Substitutions in an antibody Fv designed against a DUF3303 domain protein

The target is a DUF3303 domain-containing protein from an Actinomycetota bacterium.

Target sequence: MLYMVVATHGPDTCAVFVEDIKQKVLAVGPRMEEIAKAHGVTMKGSWVGMVAHTTFMLMDAPSGHAVQDFVSEVELHSWNTVVMYPVETFHEAMQKIK

Starting Fv, numbered sequentially along each chain: VH: EVQLVQSGAEVKKPGASVKVSCKASGYTFTKRPIYWVRQAPGQGLEWIGEIFPGSGRTNFNEKFKSRATLTVDTSTSTAYLELSSLRSEDTAVYYCARLWFELYWGQGTLVTVSS VL: DIQMTQSPSSLSASVGDRVTITCKASQNIDSSLAWFQQKPGKAPKGLIRSASYLESGVPSRFSGSGSGTDFTLTISSLQPEDFATYYCQQLYSAPGTFGQGTKVEIK

In silico complex, binder last:
């Protein structure tokens, strides 16, 4: 099942401007895929709006709790507000209304 | 101030098990993995394994995977290494470490395996 | 497993010398490398994290550089208290392997 995970922070917690946050990102970054896999989470894509301080991550996961457990382990929520949306492709959505 | 305080030295016979404790303080225990490393007399550092205290997930050096068990007690902020089927070549100083972000080491625990 | 190869295995130097120790990874580890100092009978001490970031309280004569597979620890002016064994470790993936160590002896 697909989830769009949106992580938003301010300039006061941005990895570009705050050294402690940058070190978090550098430490966790190489291990993200391994940690995701351990929760049954597959990263389908990620996009960063640098000026907007927002990261969009498309995840395939068995449940919303699996996504939450992954987000908690990598500590994304400690420096971002994280919102999770169950999603489907537009094509999939259109098939449900035929 | 981050501290990792380990249990005292142990003397064991071949075939026995040992359980070394590592009490963490000065940070949120569940937010950082604990690494276990050993050093035989006159030798270099050898990675044993790691545990993520929040999830309990572990990774092991294949050499130790069948004999090593890593656990945590989050209520006491304590990590444990248990090594079974001890041999004389397991005689070493065993360290716990927190190596994500800042680099902190426990003081070490000497485990001596002799017949 | 990622192999970490340090060189030299030992060196002798005088107080005031510039000392360079290298560490080579068998595959790309980005900047996920730490340097440690260990004195006889003591636990290792963190010097450098993320290849180039100096740990708090570590003298500025220590520096780290490199990324990818080739990394260097430099002591710009060796002091008597720098007599120790130095290790690198990759923290890129499990198992978090160490180099063999470099023993620094003062002449």
């Amino acid at each position: 099942m697909l989830y769009m995970v949106v992580a938003t922070h301010g300039p006061d917690t941005c990895a570009v401007f705050v050294e402690d946050i940058k070190q978090k990102v550098l430490a966790v970054g190489p291990r993200m895929e391994e940690i995701a896999k351990a929760h049954g989470v597959t990263m389908k894509g990620s996009w960063v709006g640098m000026v907007a301080h927002t990261t969009f991550m498309l995840m395939d996961a068995p449940s919303g709790h699996a996504v939450q457990d992954f987000v908690s382990e990598v500590e994304l929520h400690s420096w971002n507000t994280v919102v999770m949306y169950p999603v489907e492709t537009f094509h999939e959505a259109m098939q449900k209304i035929k | 101030e981050v501290q990792l305080v380990q249990s005292g030295a142990e003397v064991k016979k071949p075939g026995a098990s040992v359980k070394v404790s590592c009490k963490a303080s000065g940070y949120t225990f569940t937010k950082r993995p604990i690494y276990w490393v050993r050093q035989a007399p006159g030798q270099g550092l050898e990675w044993i394994g790691e545990i993520f205290p929040g999830s309990g997930r572990t990774n092991f050096n294949e050499k130790f995977k069948s004999r090593a068990t890593l656990t945590v007690d989050t209520s006491t902020s304590t990590a444990y290494l248990e090594l079974s089927s001890l041999r004389s070549e397991d005689t070493a100083v065993y360290y716990c470490a927190r190596l994500w972000f800042e680099l902190y080491w426990g003081q070490g625990t000497l485990v001596t395996v002799s017949s | 497993d990622i192999q970490m190869t340090q060189s030299p295995s030992s060196l002798s130097a005088s107080v005031g010398d510039r000392v360079t120790i290298t560490c080579k990874a068998s595959q790309n580890i980005d900047s996920s490398l730490a340097w440690f100092q260990q004195k006889p009978g003591k636990a290792p001490k963190g010097l450098i994290r993320s290849a180039s970031y100096l740990e708090s309280g570590v003298p500025s004569r220590f520096s780290g550089s490199g990324s990818g597979t080739d990394f260097t620890l430099t002591i710009s002016s060796l002091q008597p208290e720098d007599f120790a064994t130095y290790y690198c470790q990759q923290l890129y993936s499990a198992p978090g392997t160490f180099g063999q160590g470099t023993k620094v002896e003062i002449k």

All structures and binding effects are computed rather than measured, and may be mistaken.

Round 1. The starting design, the first reference, receives heavy-chain S55K and light-chain Y53Q+Y92Q. S55 (CDR-H2) grazes target E73, Y53 (CDR-L2) hydrogen-bonds to target K22, and Y92 (CDR-L3) rests on target P30. Under these substitutions, predicted binding is worse. No reliable pose emerges, though losing two aromatic rings may contribute.

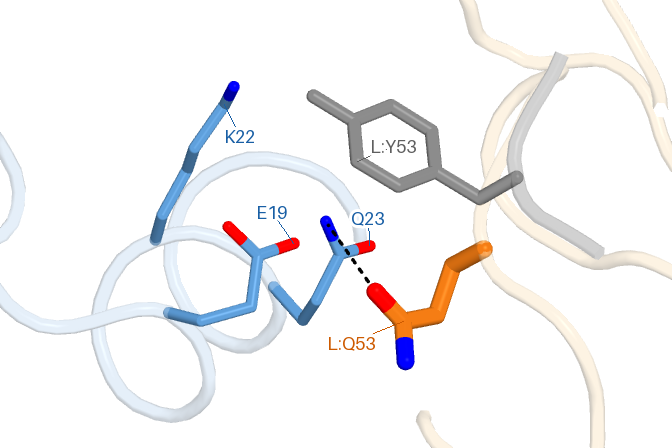
Light-chain Y53Q near target E19, K22 and Q23, with the old side chain gray, the new one orange and target residues blue. Throughout, dashed lines are the polar contacts of just the one model drawn; the text goes by what most predictions agree on, which may be fewer bonds.

Round 2. Heavy-chain R32Y+F101L accompanies light-chain L91H. R32 (CDR-H1) forms a salt bridge with target E75, F101 (CDR-H3) lies against target Q23, K24 and A27, and L91 (CDR-L3) brushes target R31. The variant behaves as a compromised binder in the prediction. Its placement is uncertain, but tyrosine cannot keep the ion pair and leucine offers less packing surface.

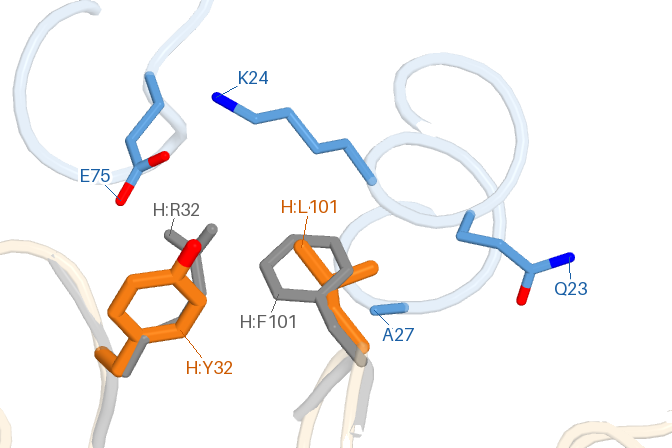
Heavy-chain R32Y+F101L, laid onto the reference pose, with target Q23, K24, A27 and E75.

Round 3. Heavy-chain G54S+W100R alters G54 (CDR-H2), which has no steady contact, and W100 (CDR-H3), which packs against target V28 and R31. After these substitutions, the binder is expected to hold on far more loosely than the reference. No dependable pose results. Arginine would bring positive charge against a valine and another arginine, a plausible mismatch.

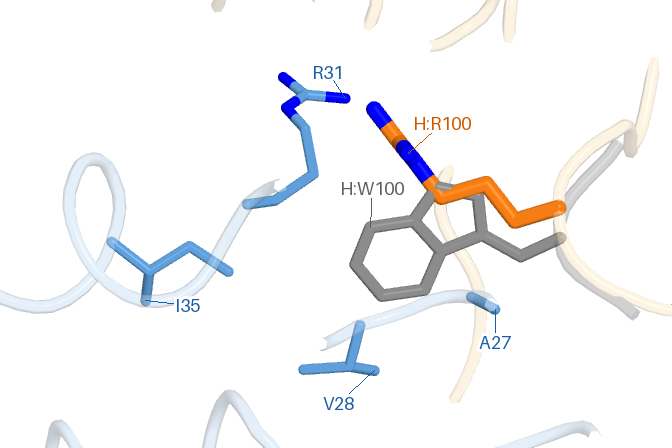
Heavy-chain W100R, laid onto the reference pose, with target A27, V28, R31 and I35.

Round 4. Heavy-chain Y35G joins light-chain L91A+Y92L. Y35 (CDR-H1) and L91 lightly touch target R31, while Y92 covers target P30. Under this set, computed binding is far worse. The complex cannot be placed reliably; shrinking three side chains together may remove support around these target residues.

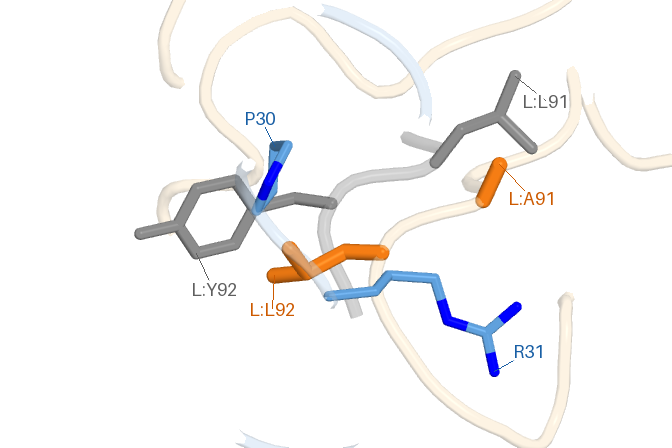
Light-chain L91A+Y92L beside target P30 and R31.

Round 5. Light-chain D30L+S50T+L91Q changes D30 (CDR-L1) and S50 (CDR-L2), neither in steady contact, and L91, at the edge of target R31. The variant is predicted to be an improved binder and becomes the reference. T50 hydrogen-bonds to target Q23 and packs against L26, while light-chain L30 and Q91 only skim target P30 and R31, respectively. Light-chain Y53 trades its bond to target K22 for packing on E19; light-chain R49 loses its bond to target Q23, and heavy-chain K31 leaves target E75. Threonine's pairing of hydroxyl and methyl probably suits this partly polar helix face, although its effect is not isolated.

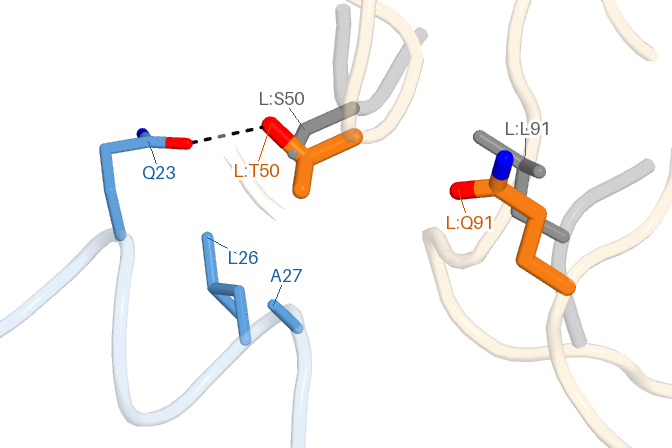
Light-chain S50T+L91Q with target Q23, L26 and A27.

Round 6. Heavy-chain P33A+F52Y replaces P33 (CDR-H1), which lacks steady contact, and F52 (CDR-H2), which leans on target E73. After this pair, the modelled binder holds on more tightly than the reference, and replaces it. A33 grazes target E73, while Y52 packs against target H39 and E73 and hydrogen-bonds to the E73 backbone. Heavy-chain S55, R57 and W100 gain packing on target D69, H39 and V74, respectively, though heavy-chain N59 loses its bond to target E34 and light-chain Y53 leaves target E19. The added hydroxyl may anchor the loop, with alanine possibly helping it settle.

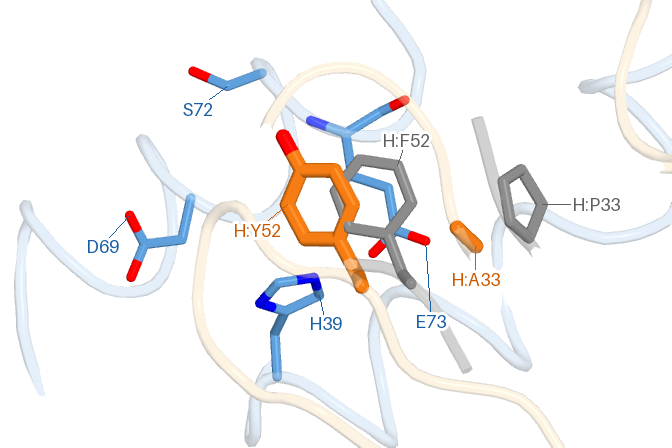
Heavy-chain P33A+F52Y with target H39, D69, S72 and E73.

Round 7. Light-chain Y53W+Y92K+S93T alters Y53, now against target Q23, Y92, on target P30, and S93 (CDR-L3), barely reaching target E34. Under these substitutions, predicted binding is far worse. With no trustworthy pose, the bulkier tryptophan and the loss of a ring against proline are both only candidate causes.

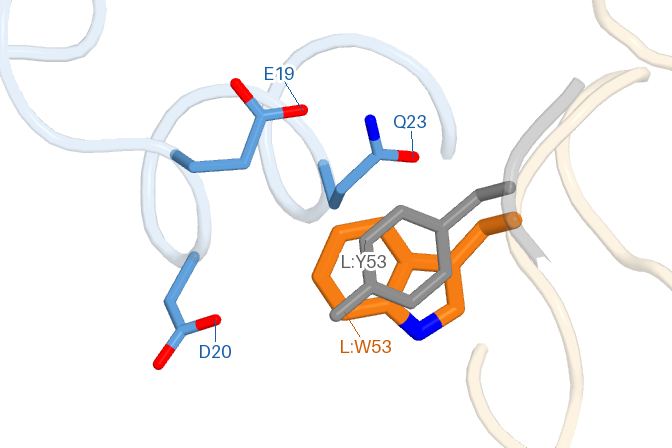
Light-chain Y53W near target E19, D20 and Q23.

Round 8. Heavy-chain E50S+S55R is combined with light-chain S32R. E50 (CDR-H2) forms a salt bridge with target R31, S55 meets target D69, and S32 (CDR-L1) skims target L26 and P30. The variant behaves as a severely compromised binder in the model and has no settled pose. Removing the partner of target R31 while adding arginine nearby could make the electrostatics unfavorable.

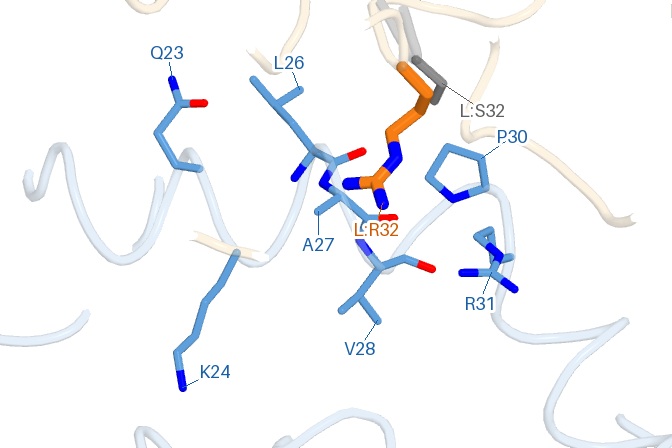
Light-chain S32R, laid onto the reference pose, near target L26, A27, P30 and R31.

Round 9. Heavy-chain G54A+W100L+E102D changes G54 and E102 (CDR-H3), both without steady contact, and W100, which bonds to the backbone of target A27 and packs against V28, I35, E73 and V74. After these substitutions, the binder is predicted to hold on more tightly, and becomes the reference. L100 keeps only the packing on target V28, and A54 and D102 still make no steady contact. Heavy-chain R32 and F101 gain packing on target E75 and V74, respectively, and light-chain Y53 regains target E19, while heavy-chain R57 loses packing on target E73. A smaller apolar residue may let its neighbors seat better, but the contacts do not fully explain the gain.

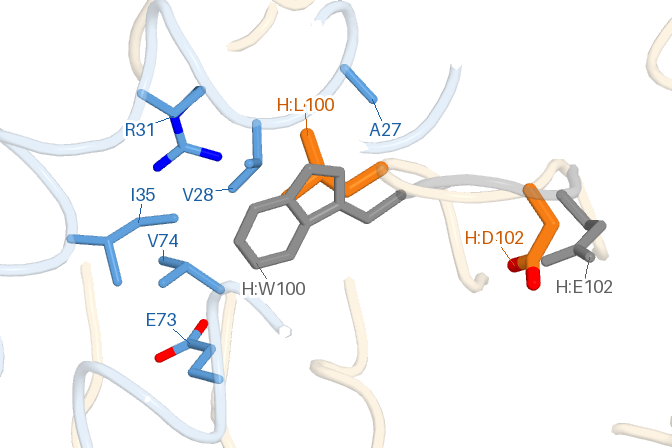
Heavy-chain W100L+E102D with target A27, V28, I35, E73 and V74.

Round 10. Heavy-chain Y35R and light-chain S32R+Y92R replace residues that, in that order, brush target R31, skim L26 and P30, and cover P30. Under this set, computed binding is far worse. No reliable pose is found; three added positive charges around target R31 would plausibly repel it.

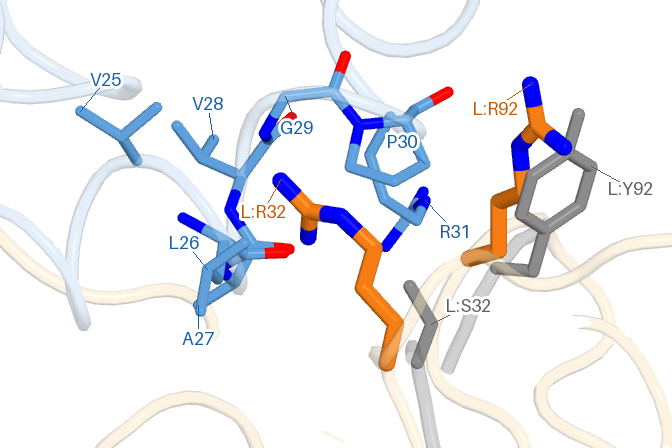
Light-chain S32R+Y92R, laid onto the reference pose, along target V25 to R31.

Round 11. Heavy-chain A33P+Y52F and light-chain T50S restore three starting residues. A33 grazes target E73, Y52 engages target H39 and E73, and T50 contacts target Q23, L26 and A27. The variant is predicted to be a severely compromised binder. Its pose is unresolved, but the loss is consistent with the tyrosine hydroxyl and threonine methyl having contributed earlier.

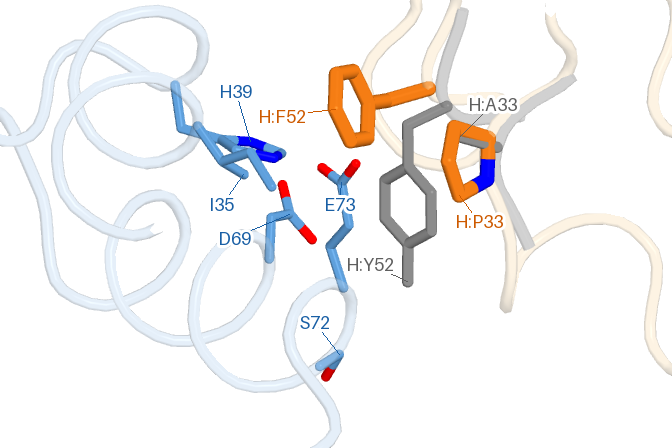
Heavy-chain A33P+Y52F, laid onto the reference pose, with target I35, H39 and E73.

Round 12. Heavy-chain S55D accompanies light-chain T50I+Y92W. S55 sits against target D69, T50 bonds to target Q23, and Y92 rests on target P30. After these substitutions, the binder is expected to hold on far more loosely than the reference. No credible pose is obtained. Aspartate would face a like charge and isoleucine cannot hydrogen-bond through its side chain, so either could contribute.

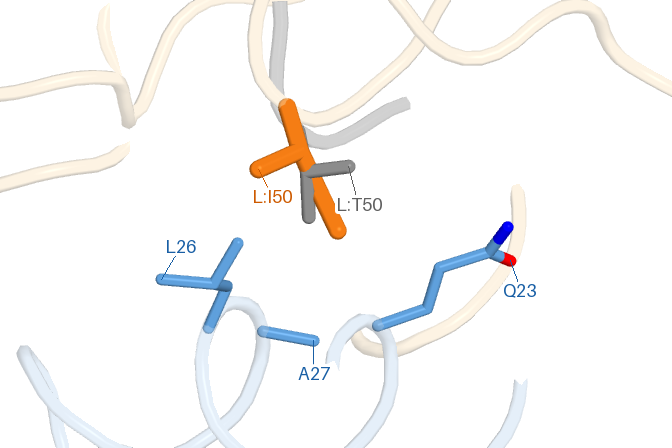
Light-chain T50I with target Q23, L26 and A27.

Round 13. Heavy-chain R32K+Y52N+R57H alters R32, paired with target E75, Y52, against target H39 and E73, and R57 (CDR-H2), which packs on target A38 and H39 and forms a salt bridge with E73. Under these substitutions, predicted binding is far worse. K32 keeps its salt bridge, N52 bonds to target H39 and E73, and both N52 and H57 touch target A38. These contacts apparently cannot replace the ring and the ion pair with E73. Light-chain A94 also loses its backbone bond to target E34.

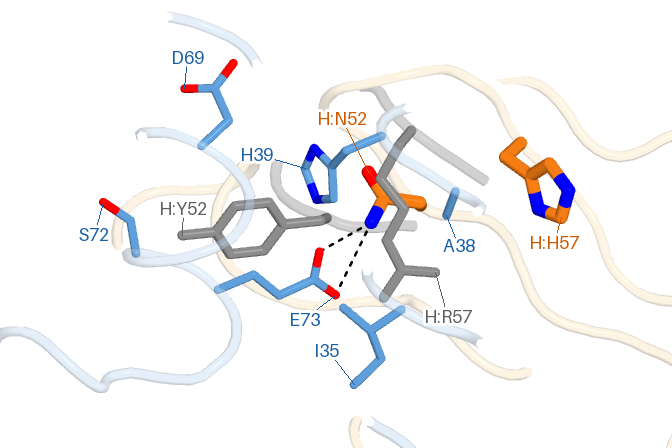
Heavy-chain Y52N+R57H with target A38, H39 and E73.

Round 14. Heavy-chain R32K+R57W replaces the arginines paired with target E75 and E73, respectively. The variant behaves as a severely compromised binder in the prediction. K32 retains target E75 and adds a bond to the E73 backbone, while W57 lies on target K37 and A38. Heavy-chain Y52 loses target H39 and its own backbone bond, and heavy-chain E50 approaches the like-charged target E34. The missing E73 salt bridge and rearranged CDR-H2 contacts are likely causes, though lysine may share responsibility.

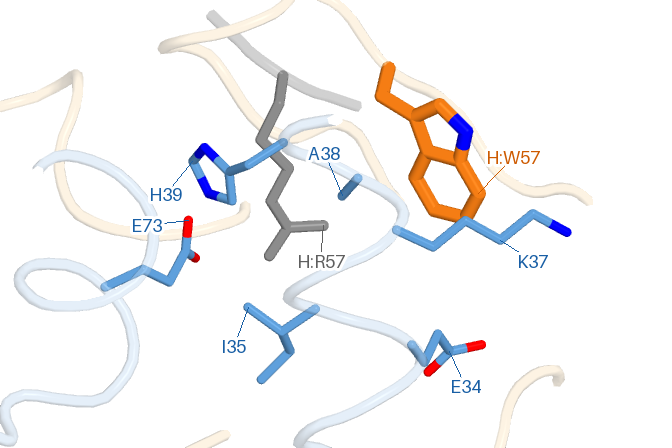
Heavy-chain R57W with target K37, A38, H39 and E73.

Round 15. Heavy-chain R57N+N59I changes R57, the partner of target E73, and N59 (CDR-H2), marginally touching target R31 and E34. After this pair, the modelled binder holds on more loosely than the reference. N57 packs on target A38 and bonds to its backbone, while I59 remains peripheral. Heavy-chain Y52 again loses target H39 and the E73 backbone bond, suggesting that R57 helps keep this loop in position.

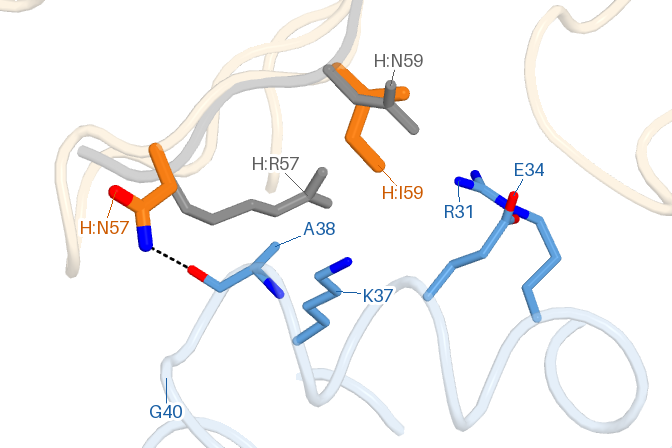
Heavy-chain R57N+N59I, with the old binder laid onto the new pose, near target R31, E34 and A38.

Round 16. Light-chain L30Y+T50S+S52N alters L30, grazing target P30, T50, engaged with target Q23, L26 and A27, and S52 (CDR-L2), without steady contact. Under these substitutions, computed binding is worse. Y30 and N52 make no steady contact, and S50 only brushes the three target residues. Serine keeps a hydroxyl yet loses the hydrogen bond, so threonine's methyl may orient the side chain as well as pack.

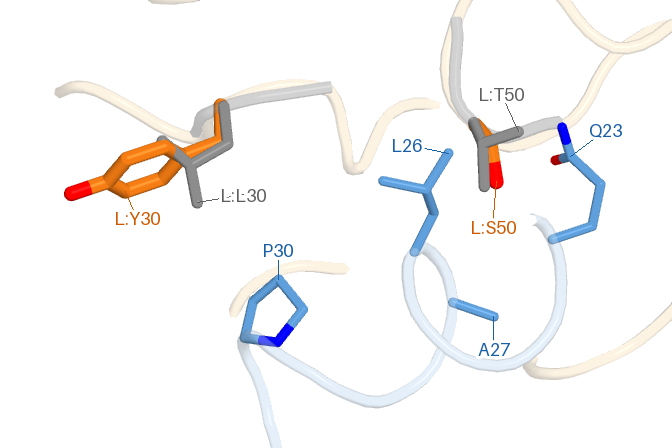
Light-chain L30Y+T50S with target Q23, L26, A27 and P30.

Round 17. Heavy-chain Y52G+R57K joins light-chain L30Q. Y52 and R57 both engage target H39 and E73, while L30 skims target P30. The variant is predicted to be a severely compromised binder, with no dependable pose. Lysine preserves the charge, but glycine removes the entire ring, probably leaving a gap.

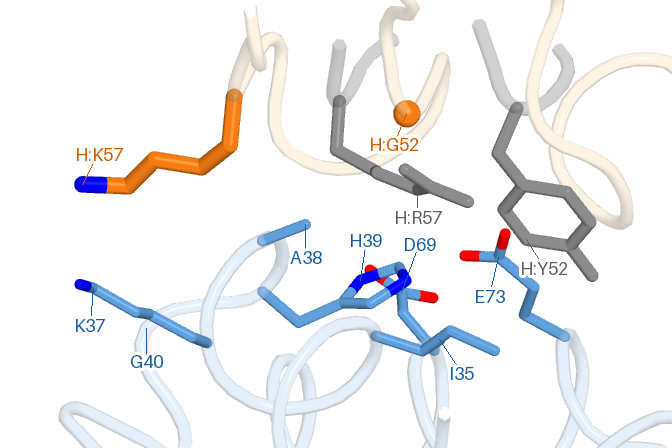
Heavy-chain Y52G+R57K with target A38, H39 and E73.

Round 18. Heavy-chain A33Q accompanies light-chain R49S+Y53I. A33 grazes target E73, framework residue R49 brushes target Q23, and Y53 lies across target E19 and Q23. After these substitutions, the binder is expected to hold on far more loosely than the reference. Q33 packs against and bonds to target E73, S49 loses contact, and I53 keeps only target Q23. Heavy-chain R32 and F101 and light-chain T50 lose packing on target E75, V74 and A27, respectively. These scattered losses seem to outweigh the new bond.

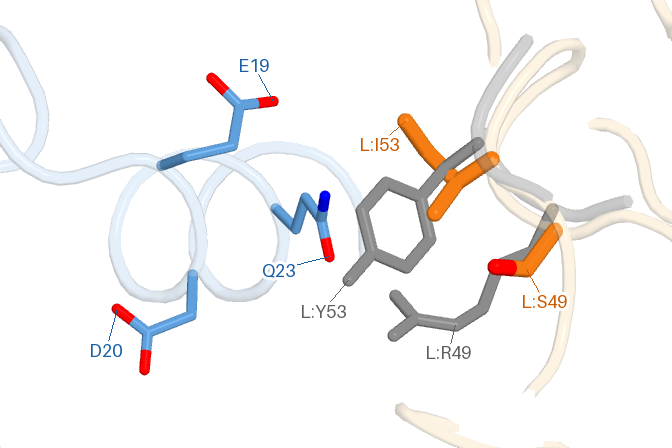
Light-chain R49S+Y53I with target E19, D20 and Q23.

The best design is that of round 9, carrying heavy-chain P33A+F52Y+G54A+W100L+E102D and light-chain D30L+S50T+L91Q. It is predicted to bind far better than the starting design, and its modelled interface is moderately confident.

Final sequence: VH: EVQLVQSGAEVKKPGASVKVSCKASGYTFTKRAIYWVRQAPGQGLEWIGEIYPASGRTNFNEKFKSRATLTVDTSTSTAYLELSSLRSEDTAVYYCARLLFDLYWGQGTLVTVSS VL: DIQMTQSPSSLSASVGDRVTITCKASQNILSSLAWFQQKPGKAPKGLIRTASYLESGVPSRFSGSGSGTDFTLTISSLQPEDFATYYCQQQYSAPGTFGQGTKVEIK

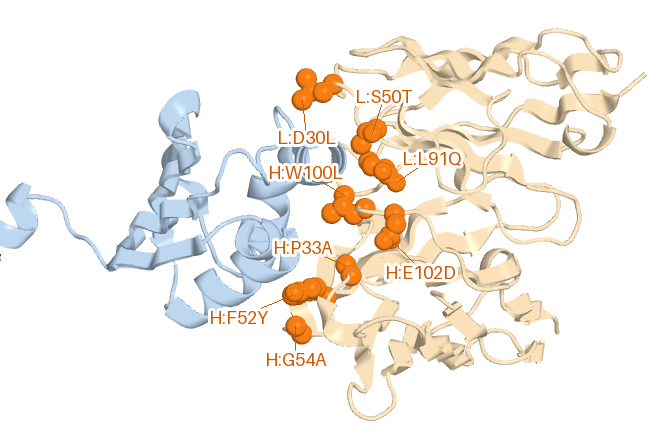
The final complex, with the target pale blue, the binder pale orange and side chains that differ from the start as orange spheres.

Because substitutions came in groups, preferences at single positions remain inferences. On the heavy chain, the predictions favor complementary charges across this largely helical site: R32 for target E75, R57 for target E73 and E50 for target R31. They favor tyrosine at 52, with its ring against target H39 and a hydrogen bond to the E73 backbone, accompanied by small residues at 33 and 55. In CDR-H3, they favor apolar leucine at 100 against target V28, and phenylalanine at 101 spanning target K24, A27, V28, V74 and E75.

On the light chain, the predictions favor threonine at 50, bonding to target Q23 while packing on L26 and A27, and tyrosines at 53, over target E19 and Q23, and 92, over target P30. The A94 backbone adds a bond to target E34. The predictions argue against extra positive charge near target P30 and R31, a charged residue at heavy-chain 55, and replacing the interface tyrosines or heavy-chain R57, even where the substitute makes a new hydrogen bond.